# Mutating a nanobody against a DUF2116 family Zn-ribbon protein

The target is a DUF2116 family Zn-ribbon domain-containing protein from unclassified Bacteroidota.

Target sequence: MKERKCLECSEVIYGRSDKKFCSDQCRNTFNNRTNSISNTYIRKVNYIIRKNRKILEESLENSEKDAIRINRKKLIDKGFNFDYYTNIYKTQNNKYYYFSYEYGFTKIDDEYYTVVLRREYLNE

Starting nanobody, numbered sequentially rather than by an antibody scheme: QVQLVESGGGLVQAGGSLRLSCAASGSISGLGDMGWYRQAPGKERELVAAISYFGSTNYADSVKGRFTISRDNAKNTVYLQMNSLKPEDTAVYYCNFDTLYGGGPRGGGVNYWGKGTPVTVSS

Predicted structure:
């Protein structure tokens, strides 16, 4: 005897073998909860990356150039998260630039980073 | 499109000095590493020195303490001051620009190379 259980309430399901929920209510509750959890995580990650982008953008504010040197402590004090970015650019000299959208950073030494703006990312 | 023009090569006695220059022209933003590579006859091209946009430098061990790379971002120009030259430094020196541009929004940067400037160090 095959026992099939509702994905939401765990009660036995009767009917077609492809049925995953005992009712429309259980299907809706499961889908709403699952989507809410995924959307919350997506928004959390997006917030981190957007905050990083804003910190880097502000570092270049009033600069005449698309690059600036910034102290690591200043990035940390602003809440910069070094673990999140949208992409990595690796140079042929094995130097890594970490981008939060159009703004990126690369390490100079233990105290300083270079912040850059890559305008080409905006030309789509 | 970027064009790189090297200058400052030539013949010099061992122990002498030369200053190489490389000017980048065309549609250039200046973002990316600039540097110098060299290729001696029968050898592979090797890194000599590189400098990032904000001045971080990297040197080959064989030239440390003798060569100094510098960069003028306003002129899009990179320099290599070569002191205490040795016959082993004889090579064609190539300017390199590893840009953050030119590969499009979904691509990486583009490498540009100069035609090279010969340096001969006589004993």
């Amino acid at each position: 005897m095959k026992e099939r259980k509702c994905l939401e309430c765990s009660e036995v399901i009767y009917g077609r073998s492809d049925k995953k929920f005992c009712s429309d209510q259980c299907r809706n509750t499961f889908n709403n909860r699952t989507n809410s959890i995924s959307n919350t995580y997506i928004r959390k990650v997006n917030y981190i990356i957007r905050k990083n982008r804003k910190i880097l953008e502000e570092s270049l504010e009033n600069s005449e150039k698309d690059a600036i040197r910034i102290n690591r402590k200043k990035l940390i004090d602003k809440g910069f998260n070094f673990d999140y970015y949208t992409n990595i650019y690796k140079t042929q000299n094995n130097k890594y630039y970490y981008f939060s959208y159009e703004y990126g950073f690369t390490k100079i030494d233990d105290e300083y980073y270079t912040v850059v703006l890559r305008r080409e990312y905006l030309n789509e | 499109q970027v064009q790189l023009v090297e200058s400052g090569g030539g013949l010099v006695q061992a122990g002498g000095s030369l200053r190489l220059s490389c000017a980048a022209s065309g549609s250039i933003s200046g973002l990316g590493d600039m540097g110098w590579y060299r290729q001696a006859p029968g050898k592979e091209r090797e890194l000599v020195a590189a400098i990032s946009y904000f001045g971080s430098t990297n040197y080959a061990d064989s030239v440390k303490g003798r060569f100094t790379i510098s960069r003028d971002n306003a002129k899009n120009t990179v320099y290599l001051q070569m002191n205490s030259l040795k016959p082993e430094d004889t090579a064609v020196y190539y300017c390199n620009f590893d840009t953050l541009y030119g590969g499009g929004p979904r691509g990486g940067g583009v490498n540009y190379w100069g035609k090279g400037t010969p340096v001969t160090v006589s004993s």

Every structure and outcome here is a computed prediction, untested by experiment.

## Leu31 to Phe, Gly102 to Arg, Gly103 to Tyr

As a result of phenylalanine in place of Leu31, arginine in place of Gly102 and tyrosine in place of Gly103, predicted affinity holds. In CDR1, the new ring packs against target Asp66 and Ala67, which leucine only grazed. In CDR3, Arg102 loses glycine's backbone hydrogen bond to target Glu120, and Tyr103 finds no steady partner. Binder Asp33 also trades its salt bridge to target Lys95 for contacts with Thr91 and Asn93. Gains and losses may cancel, and the starting design remains the incumbent.

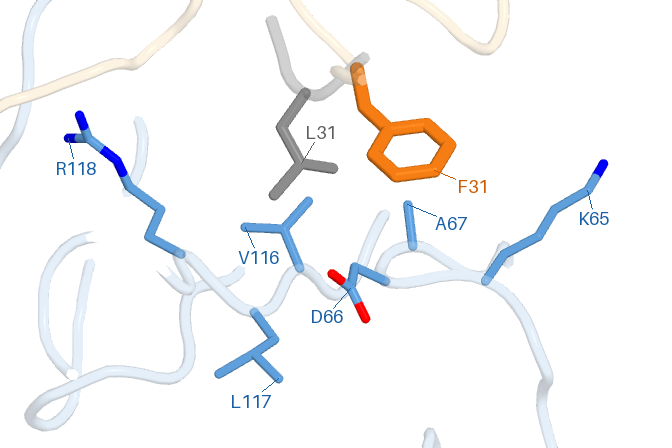
Phenylalanine in place of Leu31 near target Asp66 and Ala67, with the old side chain gray, the new one orange and target residues blue. Each close-up shows one of several predicted models, with close polar atoms joined by dashes; some don't hold up in repeat predictions, and the text doesn't count them.

## Ser52 to Asn, Leu100 to Met, Tyr101 to Phe

With asparagine in place of Ser52, methionine in place of Leu100 and phenylalanine in place of Tyr101, the predicted association seems to deteriorate. The candidate has no reliable docked position and is dropped. In the incumbent, CDR2's Ser52 just brushes target Lys95, while CDR3's Leu100 nestles against target Tyr89, Tyr97, Val116 and Arg118. Binder Tyr101 hydrogen-bonds to the target backbone at Leu117. Losing leucine's branched shape or tyrosine's hydroxyl could matter, but neither is tested alone.

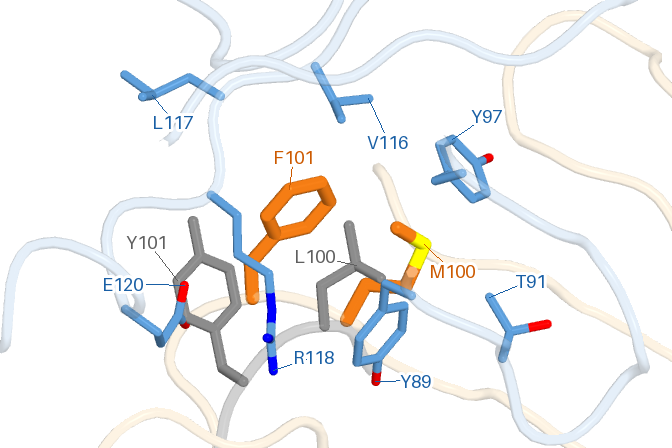
Methionine in place of Leu100 and phenylalanine in place of Tyr101, with target Tyr89, Tyr97, Leu117 and Arg118.

## Gly108 to Pro

Proline in place of Gly108 is probably a neutral change for predicted binding. This CDR3 position exchanges faint contact with target Tyr89 and Arg118 for faint contact with Lys90, Thr91 and Gln92. Elsewhere, binder Asn96 and Gly109 gain hydrogen bonds to target Asn93 and Gln92, respectively. The loop seems to accommodate a rigid residue without profiting, so the incumbent stays.

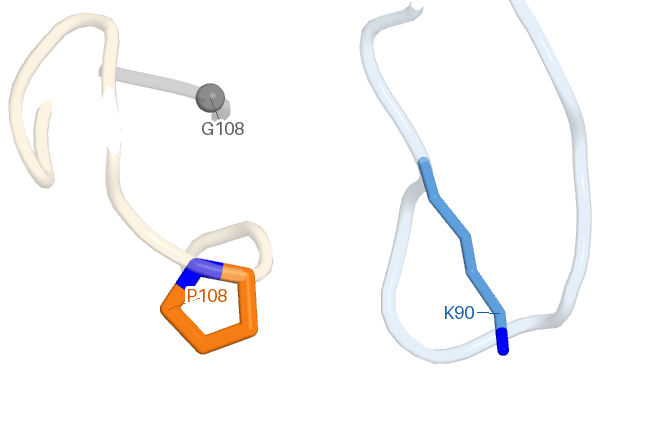
Proline in place of Gly108 near target Lys90, with the old binder laid onto the new pose.

## Leu100 to Ser, Gly107 to Leu

With serine in place of Leu100 and leucine in place of Gly107, the binder is predicted to underperform the incumbent badly. No convincing complex emerges, and both mutations are discarded. Serine is too small and polar to reproduce leucine's packing against target Tyr89 and Tyr97, a plausible cause. But Gly107 lies close to target Arg118, and a bulky side chain there could also disturb CDR3.

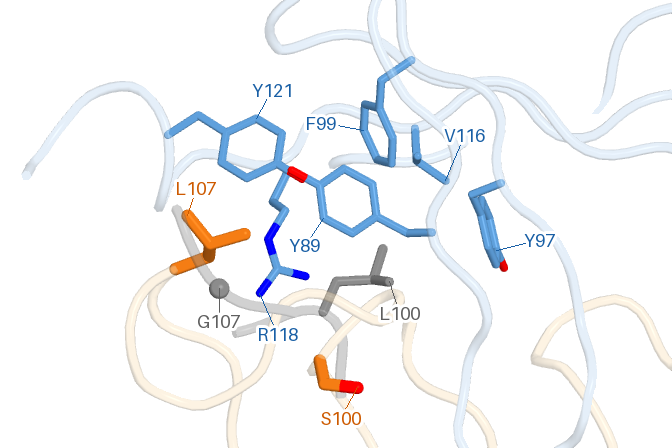
Serine in place of Leu100 and leucine in place of Gly107, with target Tyr89, Tyr97, Val116 and Arg118.

## Asn58 to Lys, Asp98 to Glu

The variant with lysine in place of Asn58 and glutamate in place of Asp98 is predicted to bind more strongly. In CDR2, Lys58 reaches the backbone of target Asn93, where asparagine had no lasting contact. In CDR3, Glu98 keeps aspartate's packing on target Thr91 and its hydrogen bond to the Gln92 backbone, while adding packing on Gln92 and a hydrogen bond to Tyr89. Longer side chains appear to suit these polar partners. The pair becomes the incumbent.

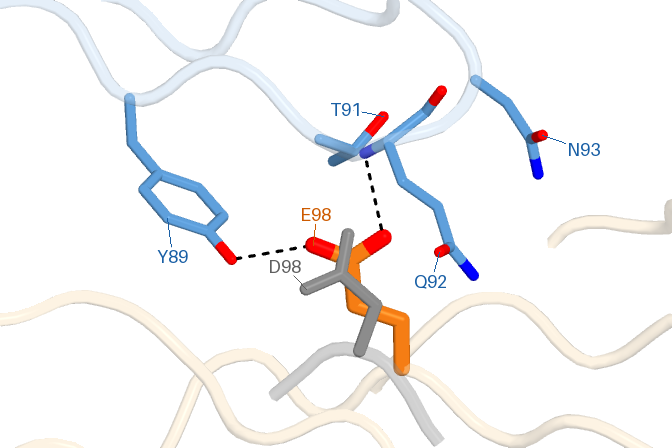
Glutamate in place of Asp98, with target Tyr89, Thr91, Gln92 and Asn93.

## Ser56 to Gly, Pro105 to Ser

Next come glycine in place of Ser56 and serine in place of Pro105, a pair predicted to be tighter than the incumbent. Local contacts do not explain it. CDR2's position 56 only skims target Ile108 either way, and CDR3's Ser105 gives up proline's packing on target Asn123 and Glu124. Added flexibility may let the loops settle differently, since binder Leu31 now packs on target Asp66 and binder Tyr53 on target Lys65. Both mutations carry forward.

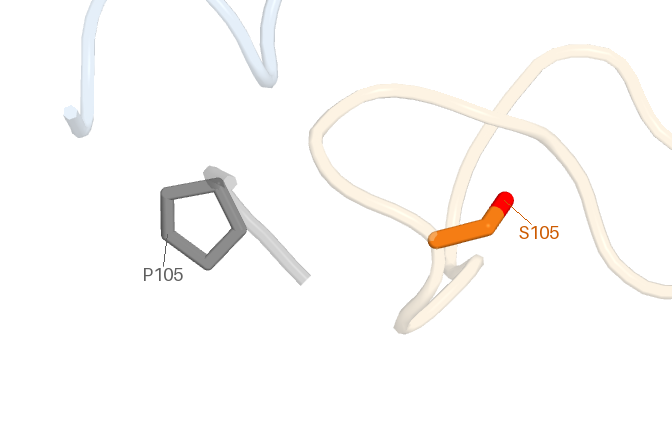
Serine in place of Pro105, with the old binder laid onto the new pose and no target residue close enough to draw.

## Asp33 to Glu

As a result of glutamate in place of Asp33, predicted affinity increases. In CDR1, aspartate made a hydrogen bond to target Asn93 and a salt bridge with Lys95. Glutamate keeps the former and, although the salt bridge lapses, packs on target Thr91 and Lys95 and hydrogen-bonds to Tyr97. Binder Ser52 also gains a hydrogen bond to target Lys95. The charge is unchanged, so the benefit likely comes from the reach of the extra methylene. Glu33 joins the incumbent.

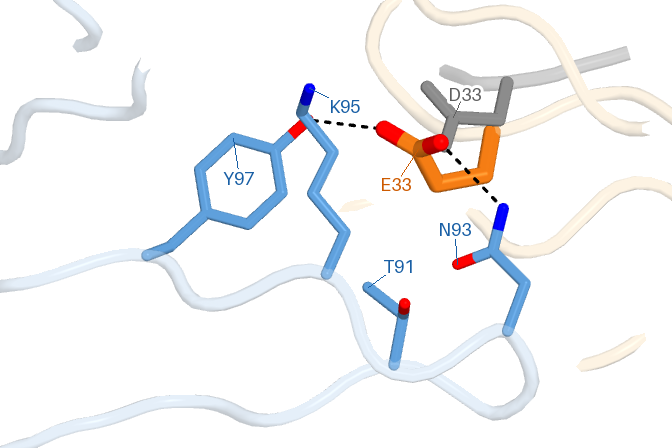
Glutamate in place of Asp33, with target Thr91, Asn93, Lys95 and Tyr97.

## Ser29 to Asp, Gly32 to Asp, Tyr101 to Arg

With aspartate in place of both Ser29 and Gly32, and arginine in place of Tyr101, the predicted association seems to improve. By now, Tyr101 has only slight contact with target Arg118 and Glu120. Arginine forms salt bridges with target Asp66 and Glu120 and hydrogen-bonds to the Leu117 backbone, a natural fit for a long, positive side chain.

The CDR1 aspartates make only glancing contacts, although binder Ile28 gains a backbone hydrogen bond to target Lys65 and binder Glu33 bridges to Lys95. Arg101 is the likeliest contributor, but it is not isolated. All three are kept.

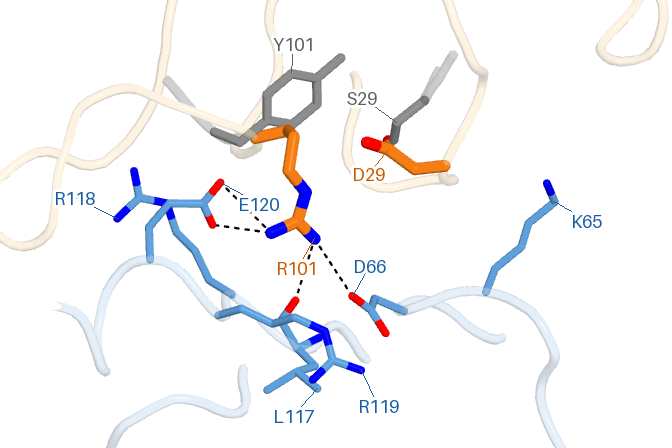
Arginine in place of Tyr101 and aspartate in place of Ser29, with target Lys65, Asp66, Leu117 and Glu120.

## Leu31 to Ala, Glu33 to Asp, Arg101 to Tyr

Alanine in place of Leu31, aspartate in place of Glu33 and tyrosine in place of Arg101 probably make a worse binder, according to the prediction. Alanine loses leucine's packing on target Asp66 and Val116. Asp33 retains only marginal contact with target Asn93 and Lys95, and neutral Tyr101 cannot replace the salt bridges to target Asp66 and Glu120. This fits the earlier gains at positions 33 and 101, though the blame cannot be divided. The incumbent stands.

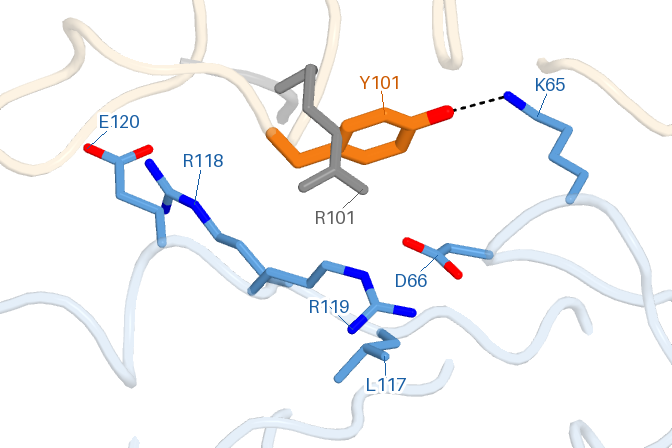
Tyrosine in place of Arg101, with target Asp66, Leu117 and Glu120.

## Phe54 to Ile, Gly104 to His

With isoleucine in place of Phe54 and histidine in place of Gly104, the binder is predicted to fall far behind the incumbent. In CDR2, Phe54 lies against target Ala67, Ile68, Arg69 and Thr114. Isoleucine keeps much of this, exchanging the Arg69 packing for a backbone hydrogen bond, and CDR3's His104 preserves glycine's backbone bond to target Arg118.

Those modest changes hardly explain so large a drop. Farther off, binder Glu33 and Ser52 lose hydrogen bonds to target Tyr97 and Lys95, respectively, suggesting a shifted fit. Neither mutation is kept.

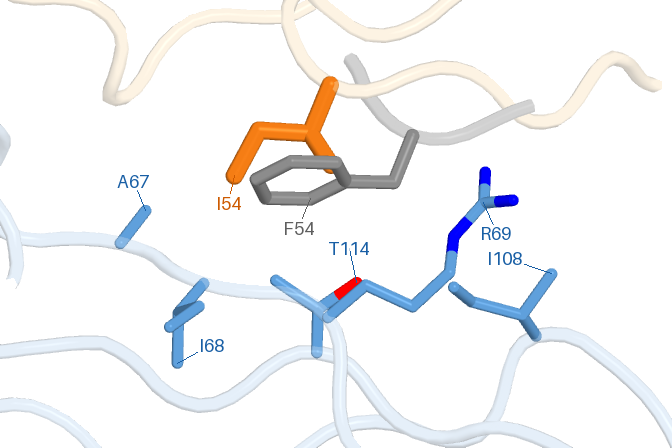
Isoleucine in place of Phe54, with target Ala67, Ile68, Arg69 and Thr114.

## Tyr53 to Glu, Phe54 to Val

The variant with glutamate in place of Tyr53 and valine in place of Phe54 is expected to bind much less strongly. Tyrosine packed on target Lys65, whereas glutamate scarcely meets it despite the complementary charge. Valine loses hold of the patch from target Ala67 to Arg69, and binder Glu33 again loses its bond to target Tyr97. Removing both rings plausibly leaves CDR2 too little surface to pack with, and the candidate is set aside.

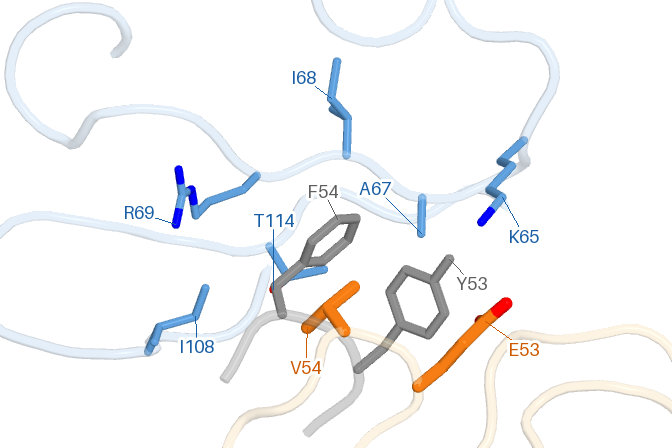
Valine in place of Phe54 and glutamate in place of Tyr53, with target Lys65, Ala67, Ile68 and Arg69.

## Phe54 to Tyr

Tyrosine in place of Phe54 is probably indistinguishable from the incumbent in predicted affinity. The ring keeps phenylalanine's packing, and the residue adds a hydrogen bond to the backbone of target Ala67. That bond may simply replace one with water. Either aromatic seems to serve, and Phe54 stays.

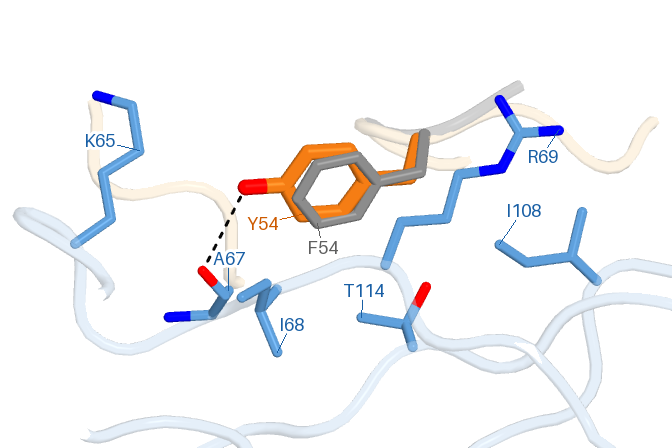
Tyrosine in place of Phe54, with target Ala67, Ile68, Arg69 and Thr114.

## Lys58 to Ser

As a result of serine in place of Lys58, computed affinity is essentially unchanged. Serine loses the hydrogen bond to the backbone of target Asn93, while binder Gly109 gains one to target Tyr89. Lysine's bond therefore looks dispensable, hinting that Glu98 supplied more of their joint improvement. The incumbent retains Lys58.

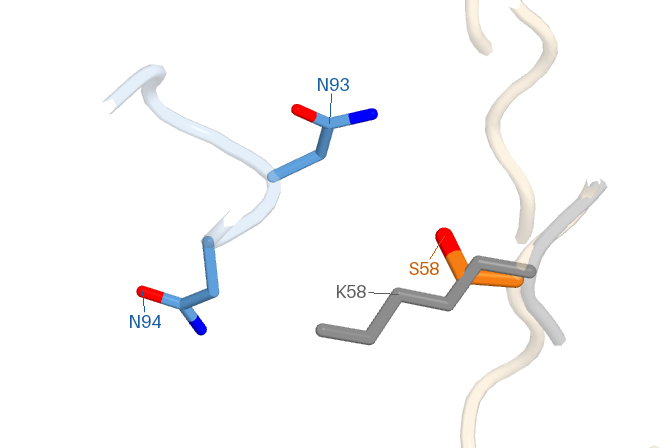
Serine in place of Lys58, with target Asn93 and Asn94.

## Gly55 to Phe

With phenylalanine in place of Gly55, the predicted association seems to deteriorate sharply. No trustworthy binding position is found. In the incumbent, this CDR2 glycine makes only light contact with target Ile108. A ring may not fit there, or the loop may need a backbone shape that glycine adopts easily. Gly55 remains.

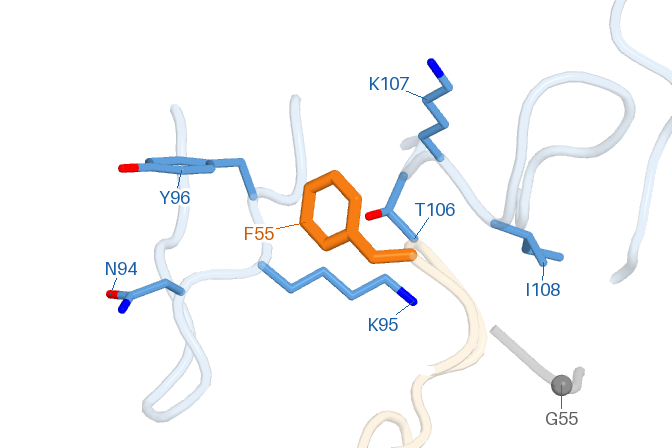
Phenylalanine in place of Gly55, laid onto the earlier design's pose near target Lys95, Thr106 and Ile108.

## Gly30 to Trp, Phe54 to Ser, Gly108 to Asp

Tryptophan in place of Gly30, serine in place of Phe54 and aspartate in place of Gly108 add up to a much worse predicted binder. Trp30 packs on target Ala67, which glycine only brushed. Asp108 keeps a backbone bond to target Arg118 and adds contacts with Tyr89 and Tyr121. Ser54, however, loses all the ring's packing, and CDR1 loses contacts with target Lys65, Asp66 and Tyr97. The missing aromatic is again a suspect, though not the only one. The incumbent is unchanged.

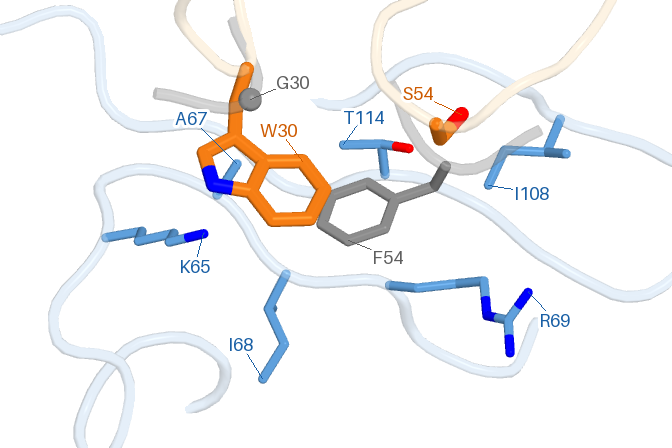
Serine in place of Phe54 and tryptophan in place of Gly30, with target Ala67, Ile68, Arg69 and Thr114.

## Tyr53 to Leu, Gly102 to Asp, Gly107 to Ile

With leucine in place of Tyr53, aspartate in place of Gly102 and isoleucine in place of Gly107, the binder is predicted to trail the incumbent by a wide margin. It finds no dependable pose and is dropped. In the incumbent, Tyr53 rests on target Lys65, both glycines bond through their backbones to target Arg118, and Gly102 also bonds to Glu120. Arginine was tolerated at 102 earlier, so repulsion from target Glu120 is one possible cause. Bulk at 107 or the lost ring could also contribute.

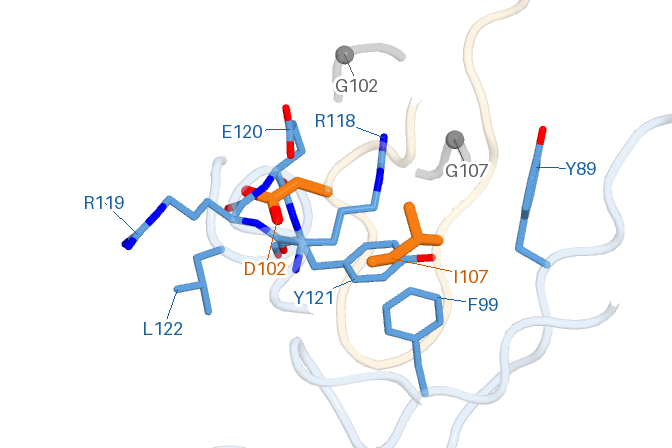
Aspartate in place of Gly102 and isoleucine in place of Gly107, laid onto the earlier design's pose near target Arg118, Glu120 and Tyr121.

## What this target wants from a binder

The best design carries Asp29, Asp32, Glu33, Gly56, Lys58, Glu98, Arg101 and Ser105. It is predicted to bind far better than the start, with a confidently modelled interface.

Final sequence: QVQLVESGGGLVQAGGSLRLSCAASGSIDGLDEMGWYRQAPGKERELVAAISYFGGTKYADSVKGRFTISRDNAKNTVYLQMNSLKPEDTAVYYCNFETLRGGGSRGGGVNYWGKGTPVTVSS

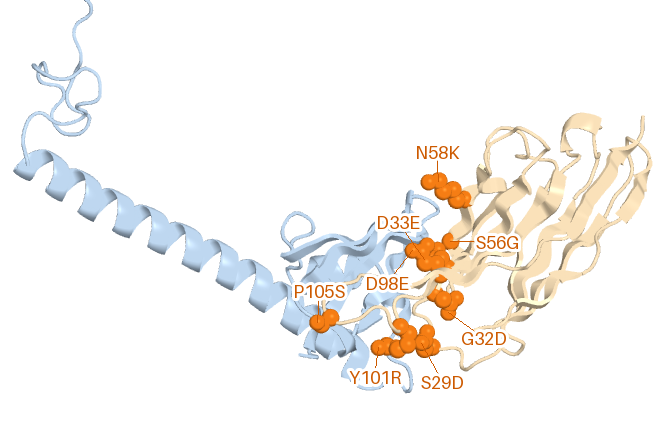
The final complex, with the target pale blue, the binder pale orange and side chains that differ from the start as orange spheres.

The predictions favor long, charged side chains that reach polar partners. Binder Glu33, the only improvement made alone, engages target Asn93, Lys95 and Tyr97. Binder Glu98 reaches target Tyr89 and Gln92, and binder Arg101 spans the acidic Asp66 and Glu120.

For packing, they favor phenylalanine or tyrosine at binder position 54, against target Ala67, Ile68, Arg69 and Thr114. They also favor keeping binder Leu100 against target Tyr89, Tyr97, Phe99 and Arg118, and binder Tyr53 against target Lys65. The glycine-rich CDR3 holds target Arg118 through its backbone, while framework residues Tyr37, Leu47 and Trp113 meet the target's Gln92–Asn93 loop. Binder position 58 accepts lysine or serine.

The clearest thing to avoid is a large ring in place of Gly55. The predictions also disfavor shortening Glu33 and, on evidence from combined mutations only, removing the aromatics at 53 and 54, replacing Leu100 or Arg101, or adding bulk at 107.